User: The target is the sporulation inhibitor of replication protein SirA, from Paenisporosarcina.

Target sequence: MRTYKIFHIKKAYQPFVLGREKMLQEILGRDNMQSNQDHNEMTYVCEKIDEEFIKQSLERKLSRLFSHNEQDMHKLLLEHPLKGSIQMKFEPYCVHVWCKGSHMLDLDLFAGFSDSSDCYMAFQQEEASFGWLKPIKVGSIHSFTEILDFA

Starting minibinder: MSKKKISPFKRELVEFRIEQTKRAQLKYYGKKVNKEQAIELLRKELIKEGDDTLLNALEAYVQ

Structure prediction before any mutation:
């Protein structure tokens, strides 16, 4: 199972965050161990997640690729018969994601997010890695592939 | 004088905002300001915006 935390970075702070992603990853590691939500420095540079917009975008773009879609308050479940499943939980500044199965599911999910904004980031907990979720273009493909491989 | 701990994140954030203040002064007013001048301008801006989070970080940074 792969777990992600996805954040929507404020556009005004994108220049600050570029090059400092490792620092943000370390902050997220401390918060996980401490469970202290009142002192999450990450949210200062983040936008509030527009849950309704993201759910609509994912449903519109991905529902035809998945055999079963389930939606509940602050939750979304997507299942694919061959690739596996994606479970999401929406919080005000973070989307928690649990992926089972093929890594191609992760790419499908990330494409759904990146269509709404260029300023989404994902942090993977298992490999302590990170990536920006950008639209697929020649320049963006190089950044997206490099960052998404979580090197 | 009070000793303050400032996280690496807050230190980088304050330094980023100080540099942005310097760039704005040069861009909009043609003025080169030094670091102390930029800090004072940033302090006034943060008070006006009501940004207590960054204001507290700035005050810890300057001590």
């Amino acid at each position: 199972m792969r777990t992600y935390k996805i954040f929507h970075i404020k556009k005004a702070y994108q220049p600050f965050v570029l090059g400092r992603e490792k620092m943000l990853q370390e902050i997220l590691g401390r918060d996980n161990m401490q469970s202290n939500q009142d002192h999450n420095e990450m949210t200062y540079v983040c936008e509030k997640i527009d849950e309704e917009f993201i759910k609509q975008s994912l449903e519109r773009k991905l529902s035809r690729l998945f055999s079963h879609n389930e939606q509940d308050m602050h939750k979304l479940l997507l299942e694919h018969p061959l690739k596996g499943s994606i479970q999401m939980k929406f919080e005000p500044y973070c989307v928690h994601v649990w992926c089972k199965g093929s890594h191609m599911l992760d790419l499908d999910l990330f494409a759904g997010f990146s269509d709404s904004s260029d300023c989404y980031m994902a942090f993977q907990q298992e490999e302590a890695s990170f990536g920006w979720l950008k639209p697929i273009k020649v320049g963006s493909i190089h950044s997206f592939t490099e960052i998404l491989d979580f090197a | 004088m009070s000793k303050k701990k400032i996280s690496p994140f807050k230190r980088e954030l304050v330094e980023f905002r100080i540099e942005q203040t310097k760039r704005a002064q040069l861009k909009y007013y043609g003025k080169k300001v030094n670091k102390e001048q930029a800090i004072e301008l940033l302090r006034k801006e943060l008070i006006k915006e009501g940004d207590d989070t960054l204001l507290n970080a700035l005050e810890a940074y300057v001590q």

How does this design sit on SirA?

Advisor: Mainly through its first helix. Binder F9 nestles among SirA F16, M23, L24, I27, E41 and V45. Binder L13 meets SirA Y13, F16 and Y44, while binder F16 covers SirA Y13, P15 and F16. Around this largely hydrophobic core, binder S7 hydrogen-bonds to SirA E41, binder R17 does so to SirA Y13, and binder E12 forms a salt bridge with SirA R20. From the third helix, binder T53 touches SirA Y44.

All structures and outcomes here are computed, with nothing measured in a lab. Each variant is compared with the reference, the best design so far.

User: What does the binder substitution R17→L do?

Advisor: Predicted affinity falls. Arginine lies against SirA Y13 and hydrogen-bonds to it, whereas leucine finds no lasting partner, perhaps because it is shorter and has no polar tip. R17 stays.

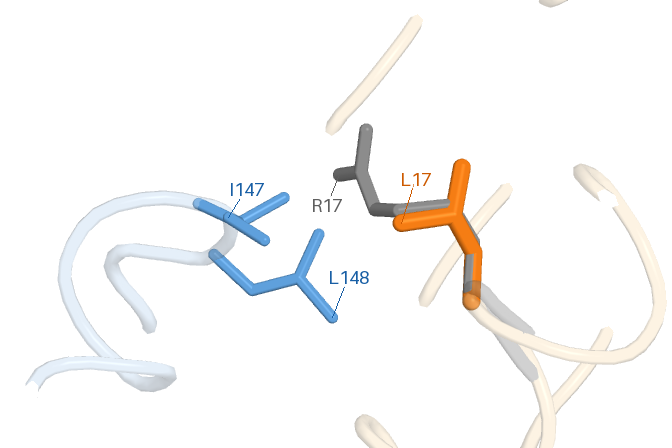
R17→L with SirA I147 and L148, the old binder overlaid on the new pose (old side chain gray, new orange, target blue). The close-ups each come from a single predicted structure, whose polar contacts are dashed; the discussion ignores those that don't recur across predictions.

User: What about P8→L, L13→F and D51→E together?

Advisor: They are predicted to be very damaging and are dropped. The binder has no reliable placement, so contacts cannot identify the cause. In the reference, L13 is central, while P8 only grazes SirA M23 and D51 grazes SirA Y44.

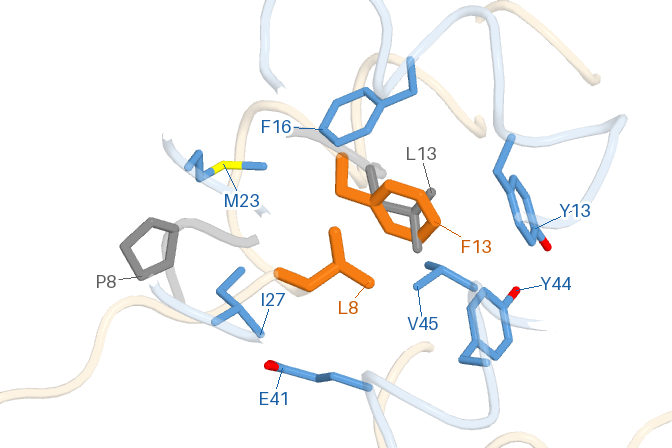
L13→F and P8→L, with SirA Y13, F16, M23 and Y44.

User: And F9→L with L54→Y?

Advisor: Predicted affinity falls sharply, and neither is kept. No dependable pose emerges. Shrinking F9 may underfill its hydrophobic site, but the third-helix change could also matter, although L54 has no stable contact with SirA.

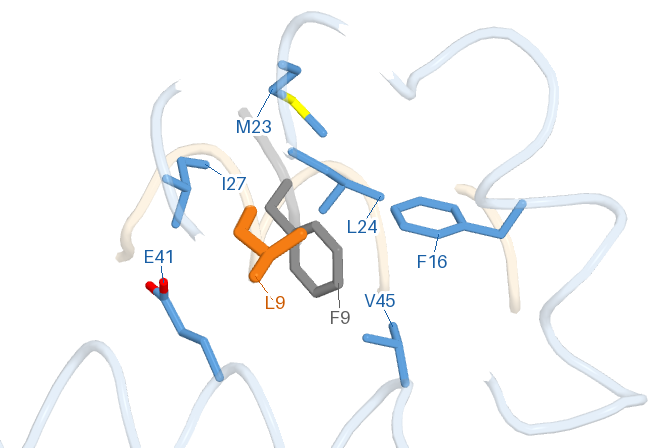
F9→L amid SirA F16, M23, L24 and I27.

User: How does D51→W fare alone?

Advisor: It is predicted to destabilize the complex severely, so D51 stays. This loop position beside SirA Y44 may lack room for an indole ring, though with the pose uncertain that is a guess.

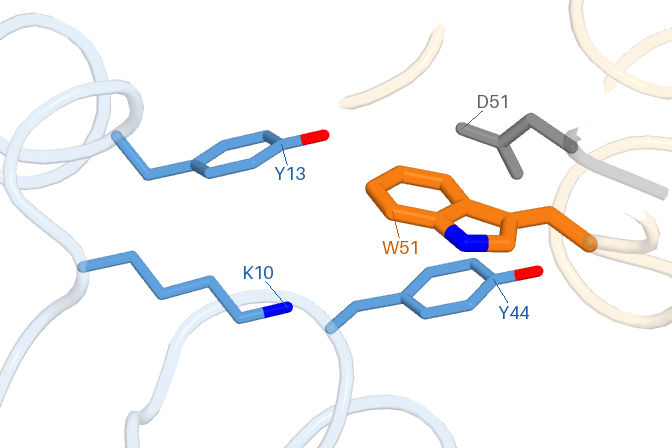
D51→W with SirA K10, Y13 and Y44.

User: What happens with P8→R?

Advisor: It is predicted to be advantageous and enters the reference. Where proline only brushes SirA M23, arginine rests against it, while binder F9 and E12 lose touch with that methionine. Arginine's long aliphatic stem plausibly suits this nonpolar surface.

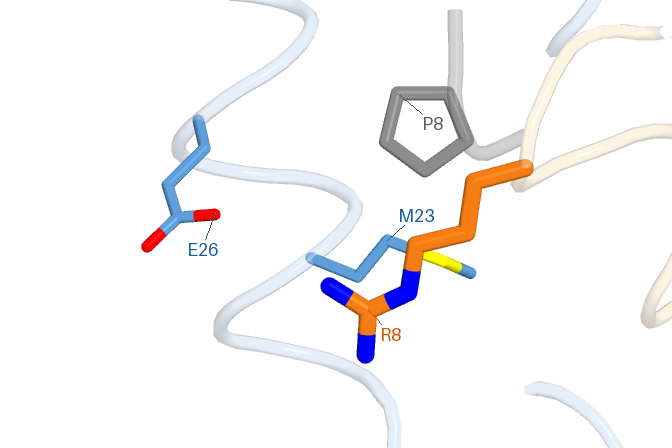
P8→R with SirA M23 and E26.

User: And S7→Q with K10→Y?

Advisor: Predicted affinity rises, and both carry forward. Q7 gives up serine's hydrogen bond to SirA E41. Y10 keeps lysine's contact with that glutamate, hydrogen-bonds to its backbone and reaches SirA Y44. The binder shifts, bringing its K5 into a salt bridge with SirA E26. The added aromatic contact is a likely contributor, but the substitutions are not separated.

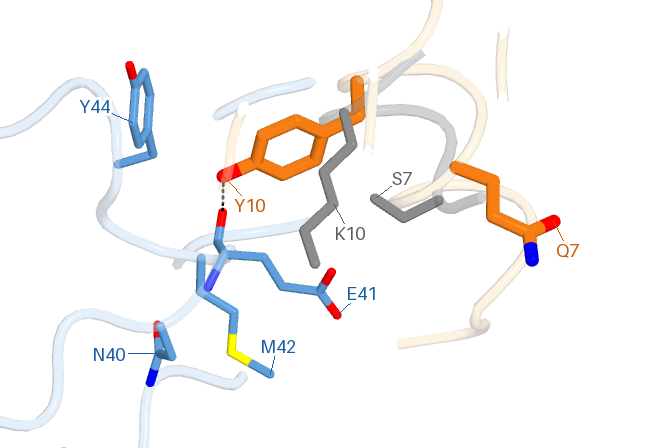
K10→Y and S7→Q, with SirA N40, E41, M42 and Y44.

User: What do I6→L and Y10→E do?

Advisor: They are expected to reduce affinity greatly and are discarded. The pose moves, and L6 leans on SirA E41. E10 loses tyrosine's contact with SirA Y44 and puts a negative charge near SirA E41, so repulsion may contribute.

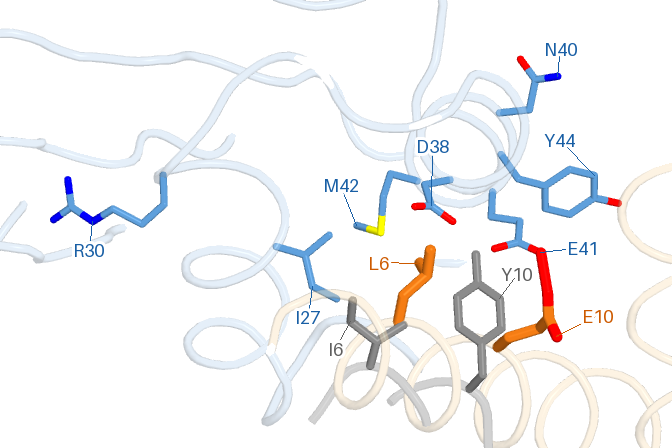
I6→L and Y10→E, with SirA I27, E41 and Y44.

User: How about R8→P with Y10→F?

Advisor: The pair is predicted to be strongly damaging, so the reference stands. Proline lets go of SirA M23. F10 still touches SirA E41 and Y44 but lacks the backbone hydrogen bond, and the repositioned binder loses its K5 salt bridge. No single loss can be assigned the blame.

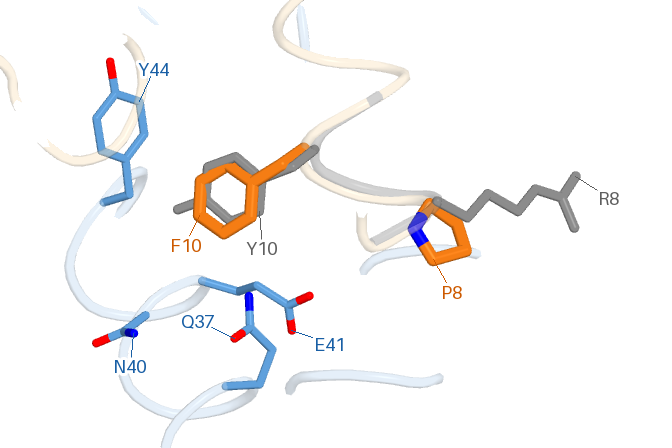
Y10→F and R8→P with SirA Q37, E41 and Y44, the old binder overlaid on the new pose.

User: And Y10→W?

Advisor: It is predicted to stabilize the complex and is adopted. Tryptophan lies against SirA E41 and Y44 without tyrosine's backbone hydrogen bond. That bond therefore seems dispensable, at least when a broader ring covers this patch.

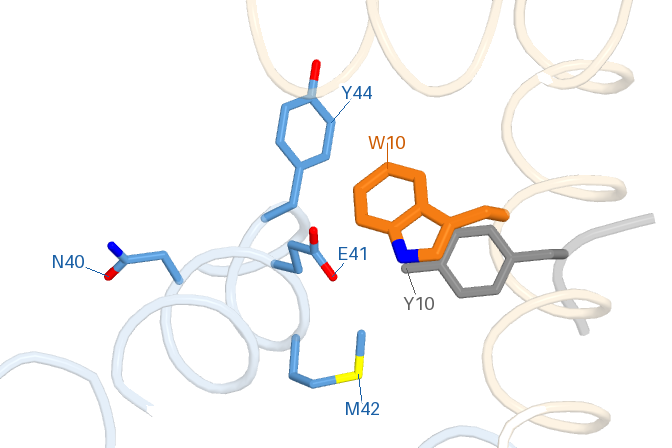
Y10→W with SirA N40, E41, M42 and Y44.

User: What comes of L13→F with F16→M?

Advisor: Predicted affinity falls steeply, and both are left behind. Binder F13 loses leucine's contact with SirA V45. M16 keeps SirA F16 but no longer reaches SirA Y13 or P15, and binder R17 also parts from that tyrosine. A flexible methionine may replace a flat ring poorly, though extra bulk at position 13 could also disturb the fit.

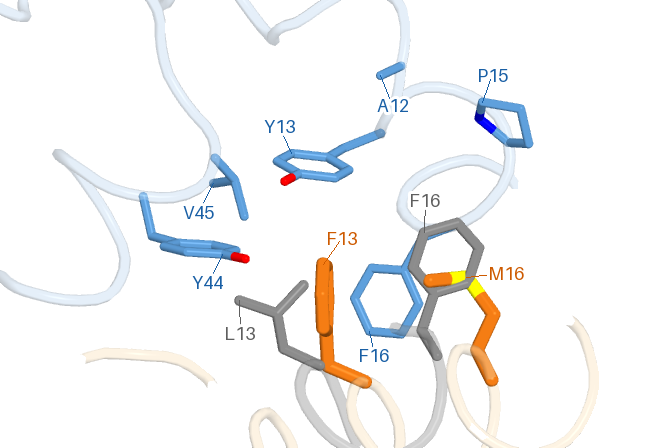
L13→F and F16→M, with SirA Y13, P15, F16 and Y44.

User: And F9→L with R17→F?

Advisor: This variant is predicted to destabilize the complex greatly and is set aside. In a shifted pose, L9 gains SirA M42 but loses SirA I27 and V45. F17 touches SirA Y13 but cannot hydrogen-bond to it. Both poorer filling and the missing bond may count.

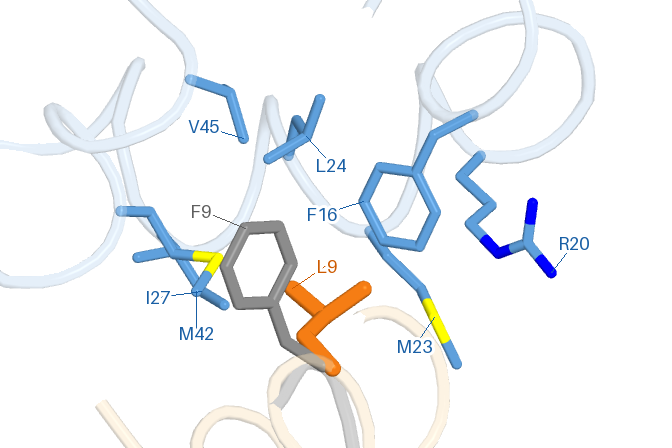
F9→L with SirA F16, M23, L24, I27, M42 and V45.

User: What about M1→T, K5→W and T53→L?

Advisor: Together they are expected to enhance affinity, and all join the reference. T1 gives up methionine's contacts with SirA E26 and I27. W5 trades lysine's salt bridge for a position across SirA M23, E26 and I27, while L53 adds SirA N40 to the contact with SirA Y44. Broader nonpolar coverage at both edges may explain the gain, but individual contributions are unknown.

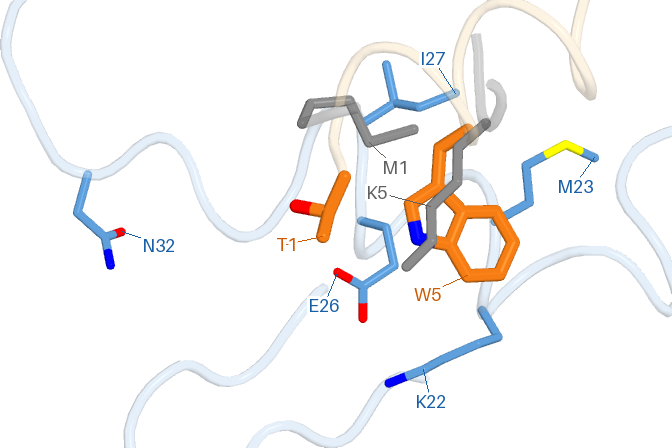
K5→W and M1→T, with SirA K22, M23, E26 and I27.

User: How does D51→Q do?

Advisor: Predicted affinity falls, so aspartate remains. In this reference D51 both nestles against SirA Y44 and hydrogen-bonds to it. Glutamine keeps only the bond, and binder R17 loses its own bond to that tyrosine. A short, charged side chain may organize this corner better.

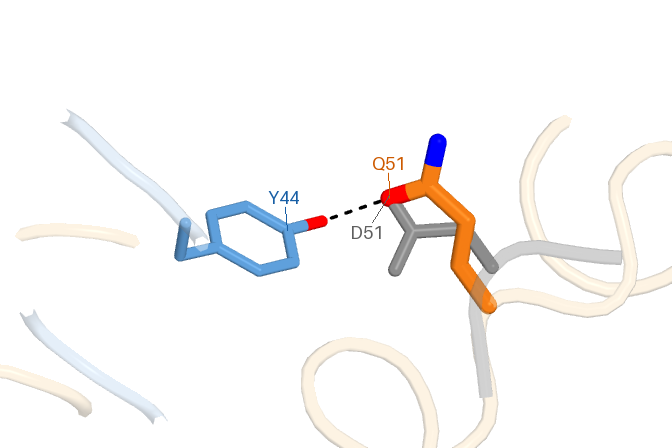
D51→Q with SirA Y44.

User: And E12→I with L13→Q?

Advisor: They are predicted to be highly damaging and are not retained. I12 touches SirA F16 and R20 but cannot form glutamate's salt bridge. Q13 keeps leucine's aromatic neighbors, which probably suit a polar amide poorly. Binder F16's contact with SirA Y13 also disappears, as does binder R17's hydrogen bond to it.

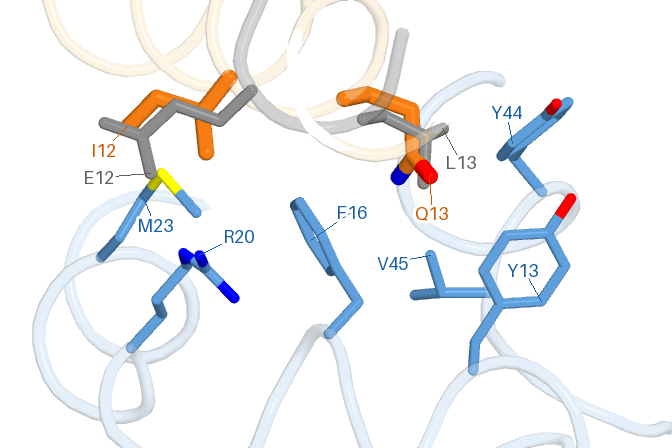
L13→Q and E12→I, with SirA Y13, F16, R20 and Y44.

User: What does W5→H do?

Advisor: It is predicted to be tolerated, with little change, and the reference keeps W5. Histidine holds on to SirA E26 and I27 but misses SirA M23, suggesting that a smaller ring suffices.

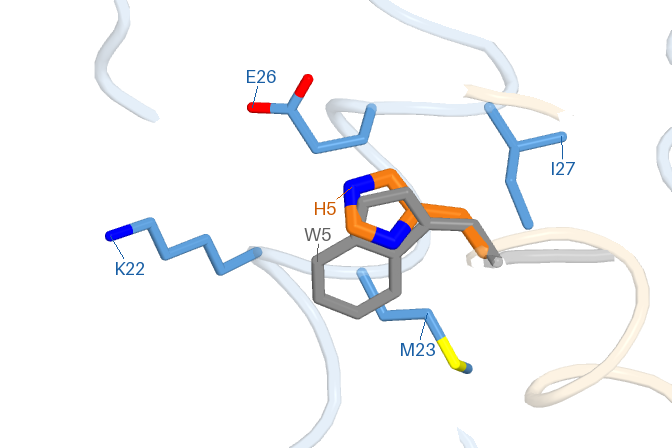
W5→H with SirA K22, M23, E26 and I27.

User: How about W10→Y, F16→Y and L54→T?

Advisor: Predicted affinity falls a long way, and none is kept. Y16 adds a hydrogen bond to the backbone of SirA A12, and T54 makes one to SirA Y44. However, binder positions 10, 51, 53 and 54 all stop packing against that tyrosine, and D51 loses its bond to it. The new bonds apparently cannot make up for this.

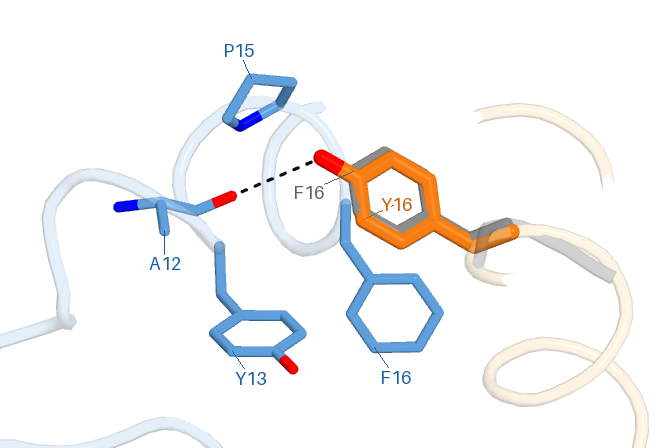
F16→Y with SirA A12, Y13, P15 and F16.

User: And F16→P?

Advisor: It is expected to reduce affinity drastically, so phenylalanine stays. The variant cannot be placed with confidence. Proline removes the ring covering SirA Y13, P15 and F16 and, lacking a backbone NH, probably distorts the binder's first helix.

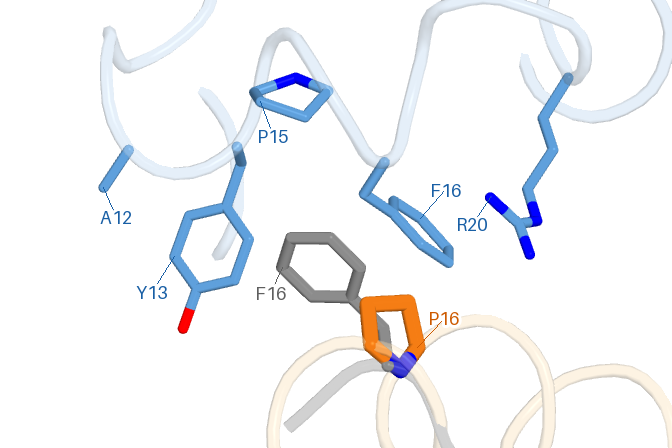
F16→P overlaid on the earlier design's pose, with SirA Y13, P15 and F16.

User: What happens with I6→L, L13→K and L53→Y?

Advisor: The combination is predicted to be severely damaging and is dropped. No trustworthy pose is available to explain why. In the reference, I6 touches SirA I27 and E41, L53 meets SirA N40 and Y44, and L13 sits among aromatic rings. Burying lysine's charge among those rings is a plausible cause, but unproven.

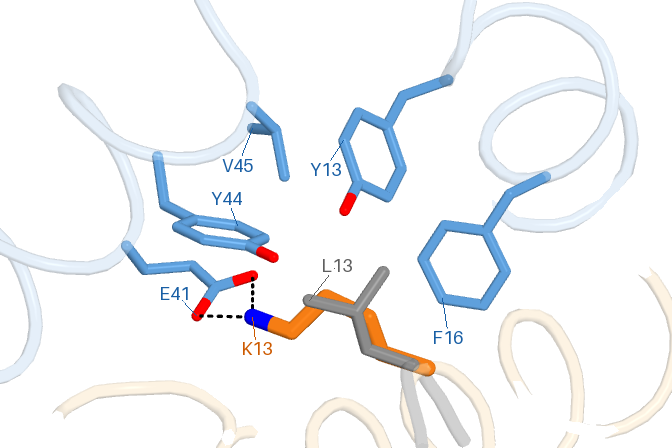
L13→K with SirA Y13, F16, Y44 and V45.

User: And S2→K?

Advisor: Predicted affinity is about unchanged, and S2 stays. Serine has no lasting partner, whereas lysine forms salt bridges with SirA D31 and D38 and hydrogen-bonds to the backbone of SirA I27. Binder L53 meanwhile loses SirA Y44. That loss may offset the gains, or exposed salt bridges may add little in competition with water.

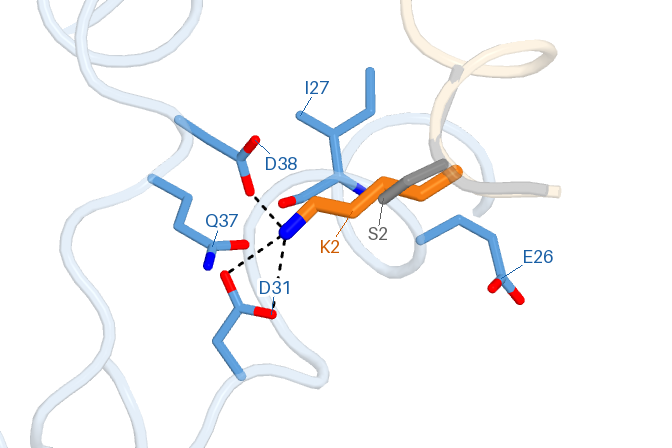
S2→K with SirA I27, D31 and D38.

User: Which design is best overall?

Advisor: The one carrying M1→T, K5→W, S7→Q, P8→R, K10→W and T53→L. Its predicted affinity is far above that of the start, and its interface is modelled with confidence.

Final sequence: TSKKWIQRFWRELVEFRIEQTKRAQLKYYGKKVNKEQAIELLRKELIKEGDDLLLNALEAYVQ

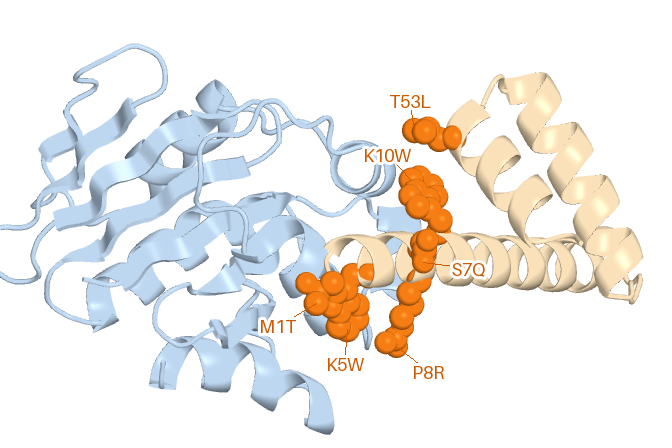
The final complex, with SirA pale blue, the binder pale orange and side chains that differ from the start as orange spheres.

User: What does SirA want from a binder?

Advisor: The predictions favor a helix with a hydrophobic face. That means phenylalanine at binder position 9 for the site around SirA L24 and I27, leucine at 13 among SirA Y13, F16 and Y44, and phenylalanine at 16 over SirA Y13 and P15. Most evidence for these comes from combined substitutions. Single substitutions support tryptophan at 10 against SirA E41 and Y44, arginine at 8 along SirA M23, and either tryptophan or histidine at 5.

Around that core, they favor keeping binder E12 paired with SirA R20, binder R17 bonded to SirA Y13 and Y44, and binder D51, L53 and L54 gathered at SirA Y44. They argue against polar or charged residues at binder position 13, an acid at 10, a smaller side chain at 9, proline at 16 and extra bulk at 51. New hydrogen bonds or salt bridges bring no predicted gain in the variants that also sacrifice packing against SirA Y44.